The target was isopentenyl-diphosphate delta-isomerase from Rhodococcus.

Target sequence: MTLEPDLDIRRHVRLVDDASSDLGIVDKLHAHKDGGVRHRAFSVFMFSLDRRLLLQQRAATKYHWPLVWSNSCCGHPLSKSSVLGDAALRLQQELNVQAIDLTEAGTVEYRFDDSASDLTEWELNHVLFGTIGSTVAPNPDEVAATELVTPQQLREACAGRNVSAWFSTVLDTLLTSEVFLESKFSSEWQPTQGDRQ

Starting nanobody, numbered sequentially along the chain: QVQLVESGGGLVQPGGSLRLSCAASGFTLYRYYTYWVRQAPGKGPEWLSHMSYFLGDKKYTDSVKGRFTISRDNAKNTLYLQMNSLKPDDTAVYYCVASRSPSSPPYYWGQGTQVTVSS

Predicted starting complex, target first:
Amino acid sequence: MTLEPDLDIRRHVRLVDDASSDLGIVDKLHAHKDGGVRHRAFSVFMFSLDRRLLLQQRAATKYHWPLVWSNSCCGHPLSKSSVLGDAALRLQQELNVQAIDLTEAGTVEYRFDDSASDLTEWELNHVLFGTIGSTVAPNPDEVAATELVTPQQLREACAGRNVSAWFSTVLDTLLTSEVFLESKFSSEWQPTQGDRQ
Amino acid sequence: QVQLVESGGGLVQPGGSLRLSCAASGFTLYRYYTYWVRQAPGKGPEWLSHMSYFLGDKKYTDSVKGRFTISRDNAKNTLYLQMNSLKPDDTAVYYCVASRSPSSPPYYWGQGTQVTVSS
């Protein structure tokens, strides 16, 4: 019988190989230095009942991507079988918020370098969404600010703010997923003909 | 019937410019993740640039960054690639590509348009 060590979701990540098979657990900083090591992550998109998206700004004290705006919550799953459970735990830690119907929309892989910190995000990212089910109370050690935004407000915020390198990629993964397209949020969160680029 | 049709290729001298167009029919292009890909003789495909689905963010590989510009006209259902400061190494067949999800099949490919850069 093999026992897994006690894991701290804030300090550890689960490595994956090129076939997305698990390779084990390493320290979070080790996985992000020197060009990064490929590992699992999750990105949570929380929506209010009036269909606005909850954004967060990472705390200034965060080692990775300080003061960057992103989706509601990001983290690194440590459970082989419950990304949703690990995400729910992280939502409590960062935002003191419960999710209703937290659902996996899909996965996406990306690699982004942060030139300011010489760190890399090389992730197989599980993209999740749900409904805000309780009062949001950000933990100031993790989160500098939050904001609920409409689709138009999101476009304006992204044009004027320091936004995470992964945000557009994980957002698109969410918005094109079948499960999101069947959700009550989908009609308001679609590109419009006027989005000339 | 889903189609992507590229145009605007041709012969150009080094330092010249071309604008490629990709007209989409049978689907709404701005609801897709869209890409430009090229394949030079004897080489594998090179994914040059893409536009994101919702925010319209533009990304470029290092070999073309600063010289090429991707854009989209949603009213015309058309994707563009403005190519400036062309080099002989840019000689290739250029493809317009679309997918429903980021970096995920199925991919819809155009027939390609030839770009030749030579003195």

All structures and binding effects described here were computed, not measured.

Predicted affinity following Phe54Trp/Leu55Tyr, in the binder's CDR2, turned out lower than for the starting design. Trp54 reached target Leu154 but lost Pro191 and a backbone hydrogen bond to Arg155. Tyr55 bonded to the Leu154 backbone while giving up target Ser168 and Leu171. The pose shifted, suggesting that the larger pair fitted this mostly nonpolar patch less well, though neither replacement was tested alone.

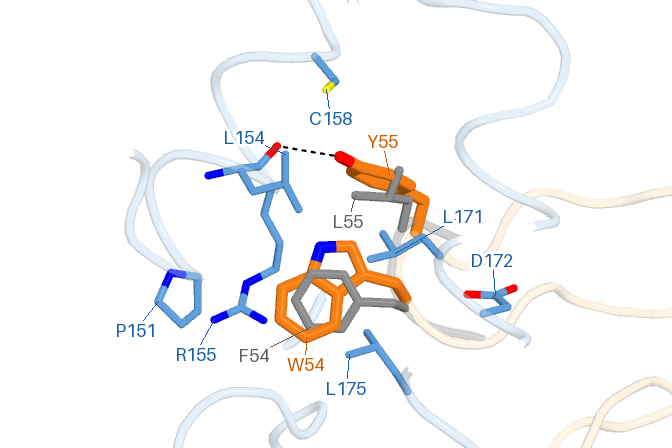
Phe54Trp/Leu55Tyr near target Leu154, Arg155 and Leu171, with old side chains gray, new ones orange and target residues blue. In every panel, a dashed line is a polar contact in that particular model; the discussion ignores those that don't recur across predictions.

Arg31Tyr, in CDR1, likely made the nanobody a looser binder than the starting design. Arginine had only grazed target Gln190 and Pro191, and tyrosine only grazed Thr176 and Gln190. The cost may have arisen elsewhere: as the pose moved, binder Tyr53 and Asn74 lost hydrogen bonds to target Gln190 and Asp195, although binder Ser101 gained one to Thr176.

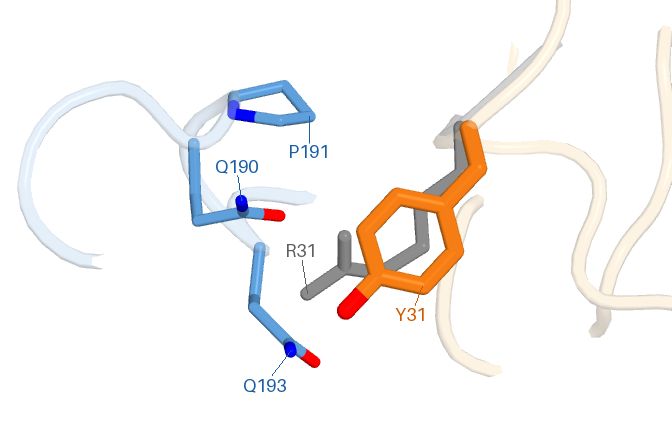
Arg31Tyr beside target Gln190, Pro191 and Gln193.

With Ser52Tyr, in CDR2, the binder was predicted to grip the target far worse. Serine had hydrogen-bonded to target Ser168. Tyrosine lay against Ser168, Thr169 and Asp172 and bonded to Thr169, but the binder shifted, parting its Tyr53 from Gln190 and its Leu55 from Ser168. The ring was probably too bulky so close to this target helix.

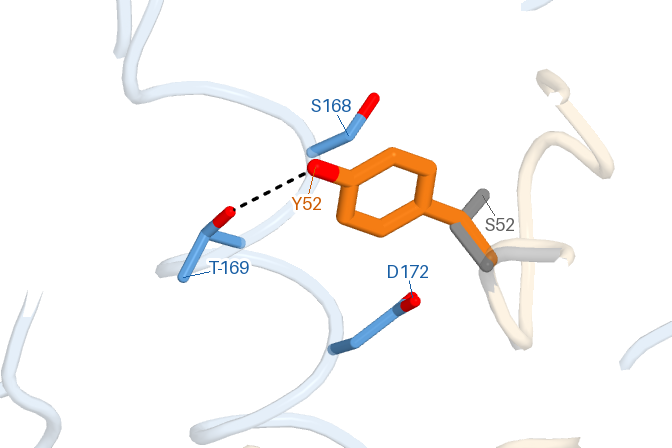
Ser52Tyr with target Ser168, Thr169 and Asp172.

Met51Gln, also in CDR2, weakened modelled binding. Methionine had rested against Gln197 at the target's C-terminal end, whereas glutamine hydrogen-bonded to Asp195. The new bond apparently did not make up for a change of pose that again broke the bonds from binder Tyr53 to Gln190 and Asn74 to Asp195.

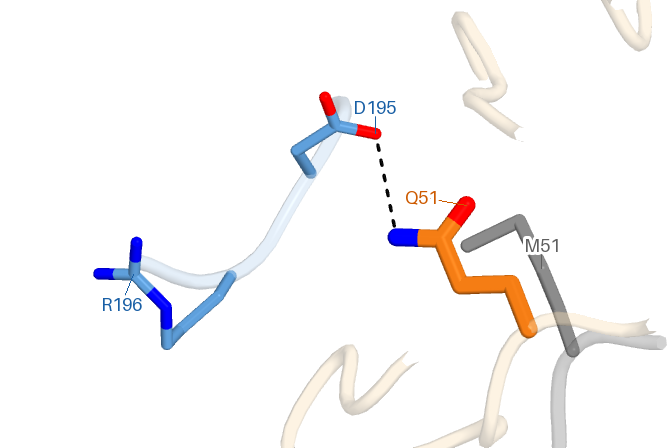
Met51Gln near target Asp195 and Arg196, with the old binder laid onto the new pose.

The candidate carrying Tyr53His was computed to bind worse than the starting design, still the best design so far. Histidine kept this CDR2 position's packing and backbone hydrogen bond with target Asp172. It lost tyrosine's contacts with Leu175, Thr176 and Pro191 and its bond to Gln190, so the smaller ring seemed unable to span the helix and the loop beyond it.

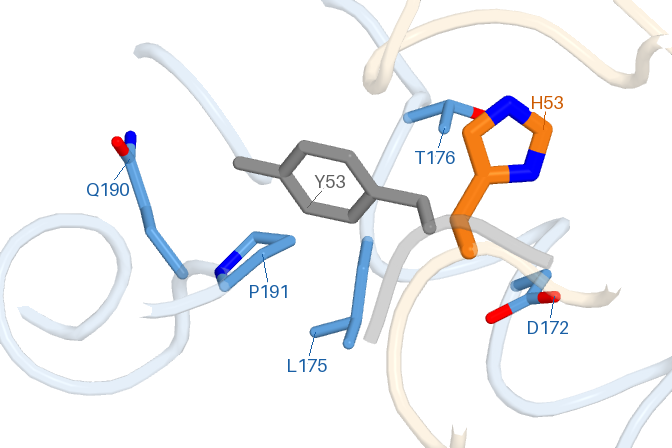
Tyr53His with target Asp172, Leu175, Thr176, Gln190 and Pro191.

When the binder took on Tyr33Glu, in CDR1, its predicted engagement was enhanced, and this became the best design so far. Both side chains lay against target Asp172, but glutamate brought a like charge close to it, which would normally repel. The benefit may have come from the altered pose, in which binder Lys59 met target Phe112 and bonded to Ser168, and binder Ser101 bonded to Thr176.

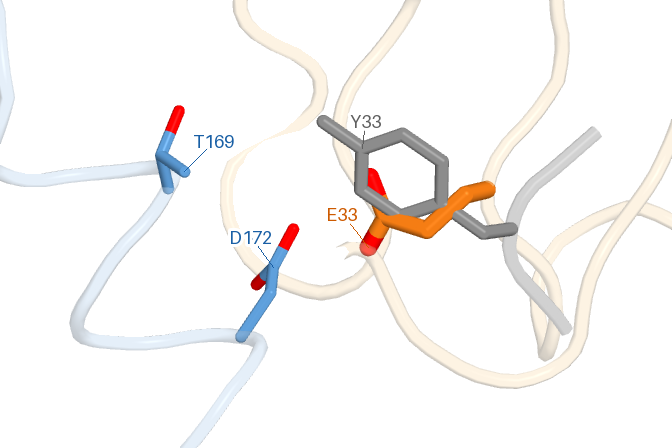
Tyr33Glu beside target Thr169 and Asp172.

Computed affinity following Lys59Ser was about unchanged from that of the Glu33 design, which was retained. The short serine in CDR2 lost lysine's contacts with target Phe112 and Ser168, while binder Ser52 picked up a hydrogen bond to Ser168. Lysine's contacts therefore looked dispensable, perhaps because another residue could stand in.

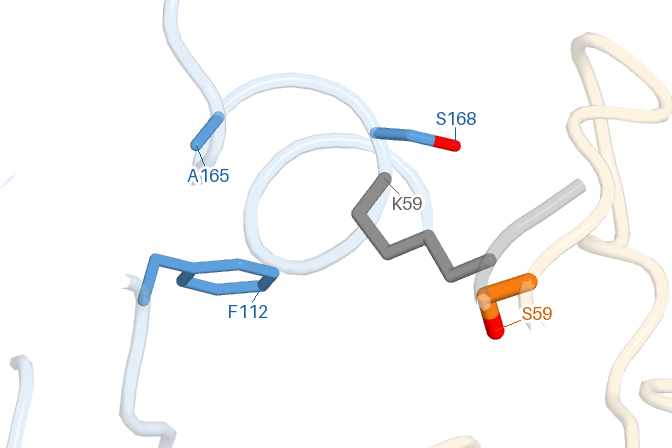
Lys59Ser with target Phe112, Ala165 and Ser168.

Tyr30Phe, in CDR1, likely made the binder neither tighter nor looser, and was not kept. Phenylalanine lay along target Pro191, Thr192 and Gln193 just as tyrosine had, suggesting that the ring supplied the contact and the hydroxyl added little.

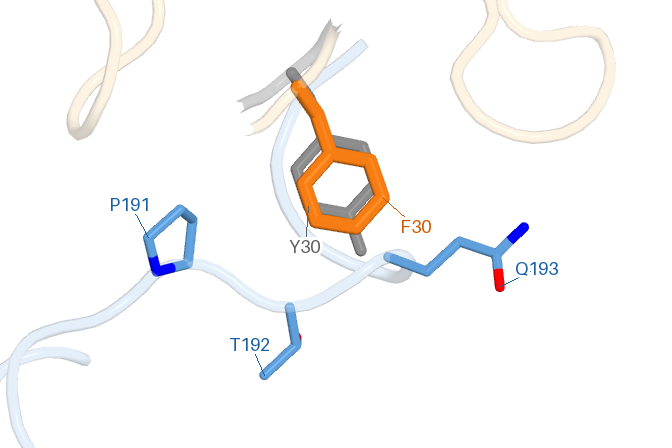
Tyr30Phe against target Pro191, Thr192 and Gln193.

With Phe54Pro/Leu55Ala, the binder was expected to grip far worse, and it could not be placed reliably on the target. Phe54 had nestled among target Pro151, Arg155, Leu171, Leu175 and Trp189 to Pro191, with Leu55 covering neighbors including Leu154, Cys158 and Phe167. Shrinking both probably removed the main hydrophobic anchor. Proline also lacks a backbone amide hydrogen and may have distorted CDR2, but these effects could not be separated.

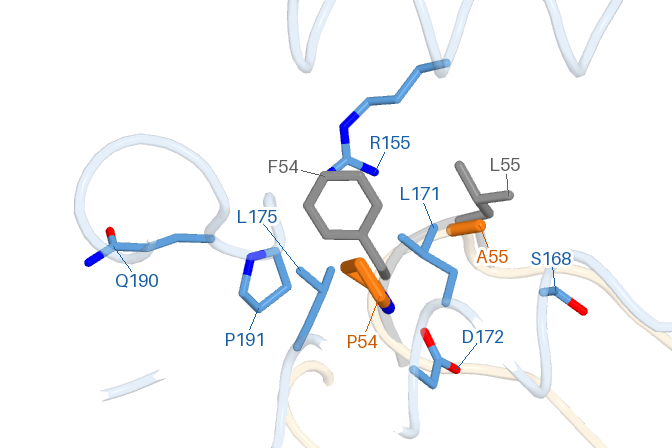
Phe54Pro/Leu55Ala laid onto the earlier design's pose, near target Arg155, Leu171, Asp172 and Leu175.

Met51His left predicted binding much as it was, so methionine stayed. In the Glu33 design, methionine had no lasting target contact, while histidine leaned on target Gln197 in a shifted pose. Touching this probably mobile chain end seemed to earn little, as it had with glutamine.

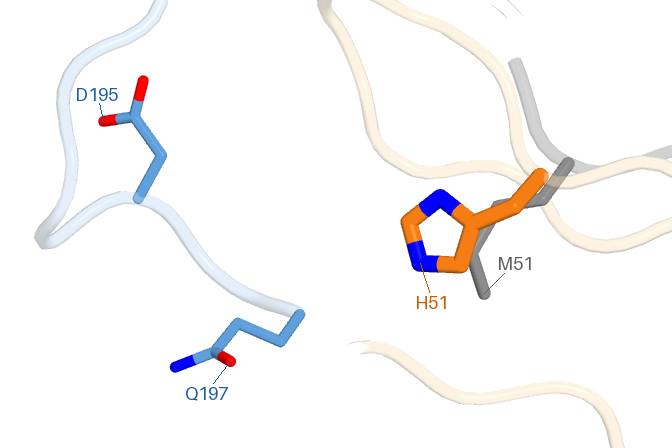
Met51His near target Asp195 and Gln197.

Against the best design so far, Ser101Glu in CDR3 came out worse in computed binding. Serine had hydrogen-bonded to target Thr176, which glutamate only brushed, and binder Ser103 lost contact with target Val108. A longer, charged side chain was plausibly a poor match for a site that a small hydroxyl had suited.

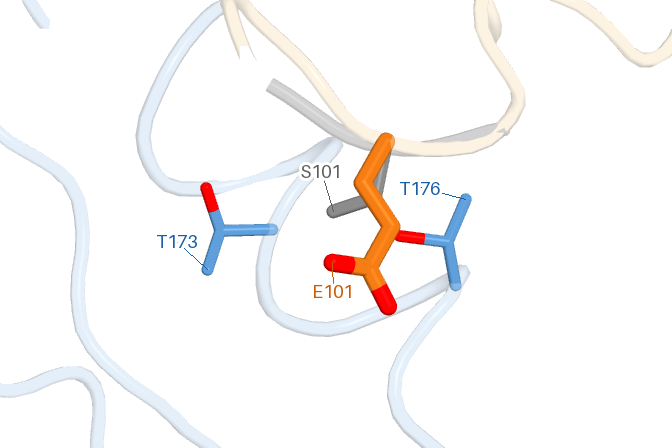
Ser101Glu beside target Thr173 and Thr176.

Once the binder took on Pro106Leu, also in CDR3, its engagement was likely enhanced, and the replacement was carried forward with Glu33. Neither proline nor leucine made a persistent target contact. Binder Ser101 traded its hydrogen bond to target Thr176 for simple packing, and Ser103 left Val108. These contacts did not explain the gain, though removing proline may have let the loop settle differently.

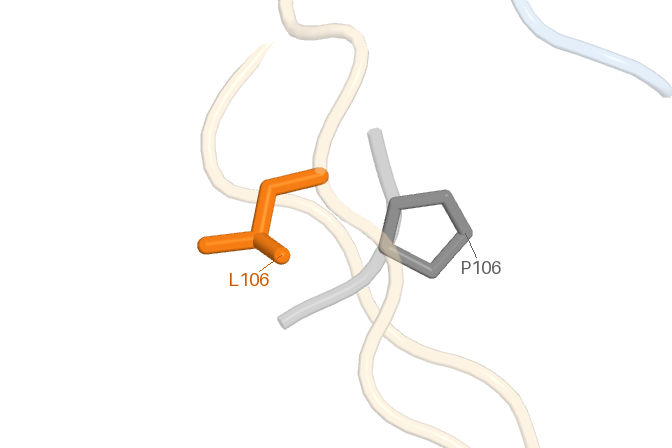
Pro106Leu, with no target residue close enough to be drawn.

Modelled affinity following Asp57Tyr, in CDR2, turned out about the same, and the Glu33/Leu106 design remained the best so far. Aspartate had touched and hydrogen-bonded to target Ser168. Tyrosine dropped the bond but lay against both Ser168 and Cys158, apparently an even exchange of polar contact for packing.

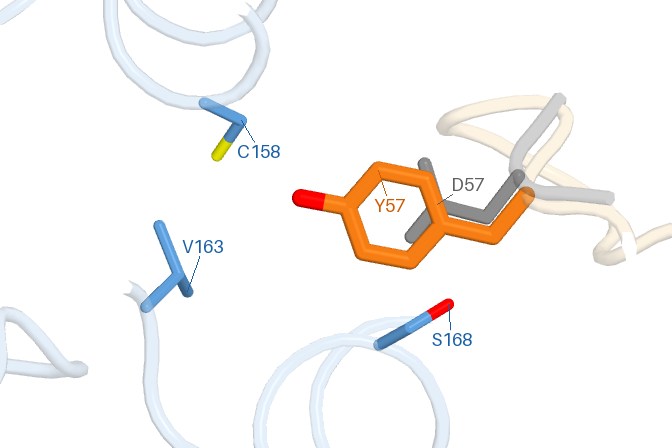
Asp57Tyr with target Cys158, Val163 and Ser168.

Ser52Thr/Ser103Ala likely made the nanobody a tighter binder, and both replacements were kept. Before and after, position 52 in CDR2 only skimmed target Ser168 and Asp172, and position 103 in CDR3 only skimmed Thr107, Val108 and Thr173. The pose moved, restoring binder Ser101's hydrogen bond to Thr176 and breaking binder Asp57's to Ser168. Small adjustments of fit may have helped, but neither replacement could be credited individually.

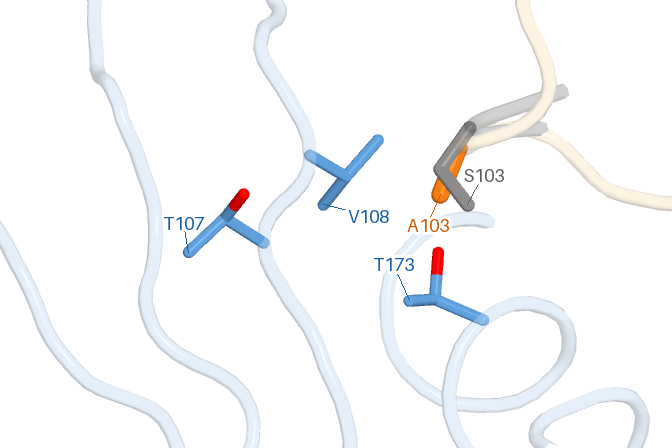
Ser103Ala near target Thr107, Val108 and Thr173.

With Glu33Gln, the binder's predicted grip was far worse than that of the best design so far. Glutamine removed the like-charge pairing with target Asp172 but scarcely touched that residue. In the shifted pose, binder Tyr53, Phe54 and Pro102 gained packing, while binder Lys59 lost its bond to Ser168, a contact that had seemed dispensable earlier. Glutamate thus outperformed both tyrosine and glutamine for reasons the contacts left unclear.

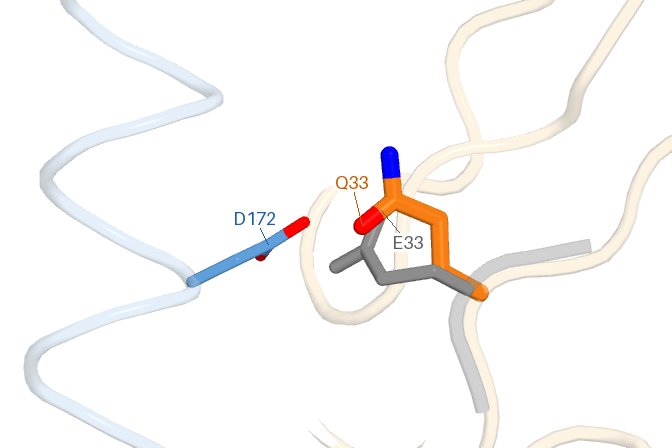
Glu33Gln beside target Asp172.

The best design overall carried Tyr33Glu/Ser52Thr/Ser103Ala/Pro106Leu. It was predicted to bind far better than the starting nanobody, with a confidently modelled interface.

Final sequence: QVQLVESGGGLVQPGGSLRLSCAASGFTLYRYETYWVRQAPGKGPEWLSHMTYFLGDKKYTDSVKGRFTISRDNAKNTLYLQMNSLKPDDTAVYYCVASRSPASPLYYWGQGTQVTVSS

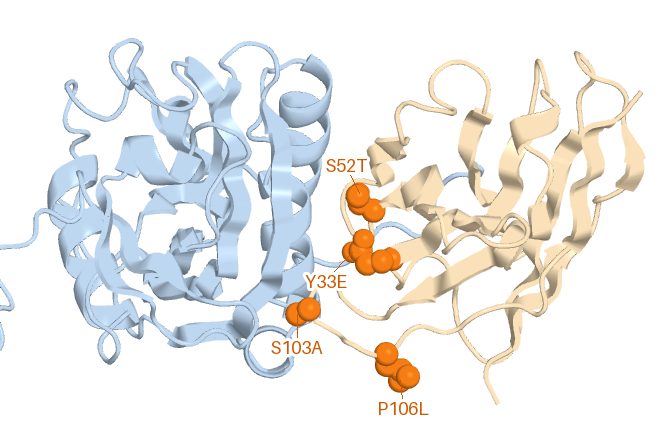
The final complex, with the target pale blue, the binder pale orange and side chains that differ from the start as orange spheres.

The predictions favored a binder anchored by CDR2. Phe54 and Leu55 supplied hydrophobic side chains for the patch around target Arg155, Phe167, Leu171 and Leu175, while Tyr53 reached from Asp172 to Pro191. Either tyrosine or phenylalanine served at binder position 30, against target Pro191 to Gln193. Around this core, the models preferred a small residue at binder position 52, serine at 101 facing target Thr176, and leucine over proline at 106. Threonine at 52 and alanine at 103 were supported only as a pair. Glutamate was favored at 33 despite the nearby target Asp172, whereas binder positions 57 and 59 tolerated change.

The predictions argued against enlarging or shrinking the binder's 54 and 55 pair, and against tyrosine at 31 or 52, histidine at 53, glutamate at 101, and glutamine at 33 or 51. Added contacts often failed to improve computed binding when they came with a disturbed fit elsewhere.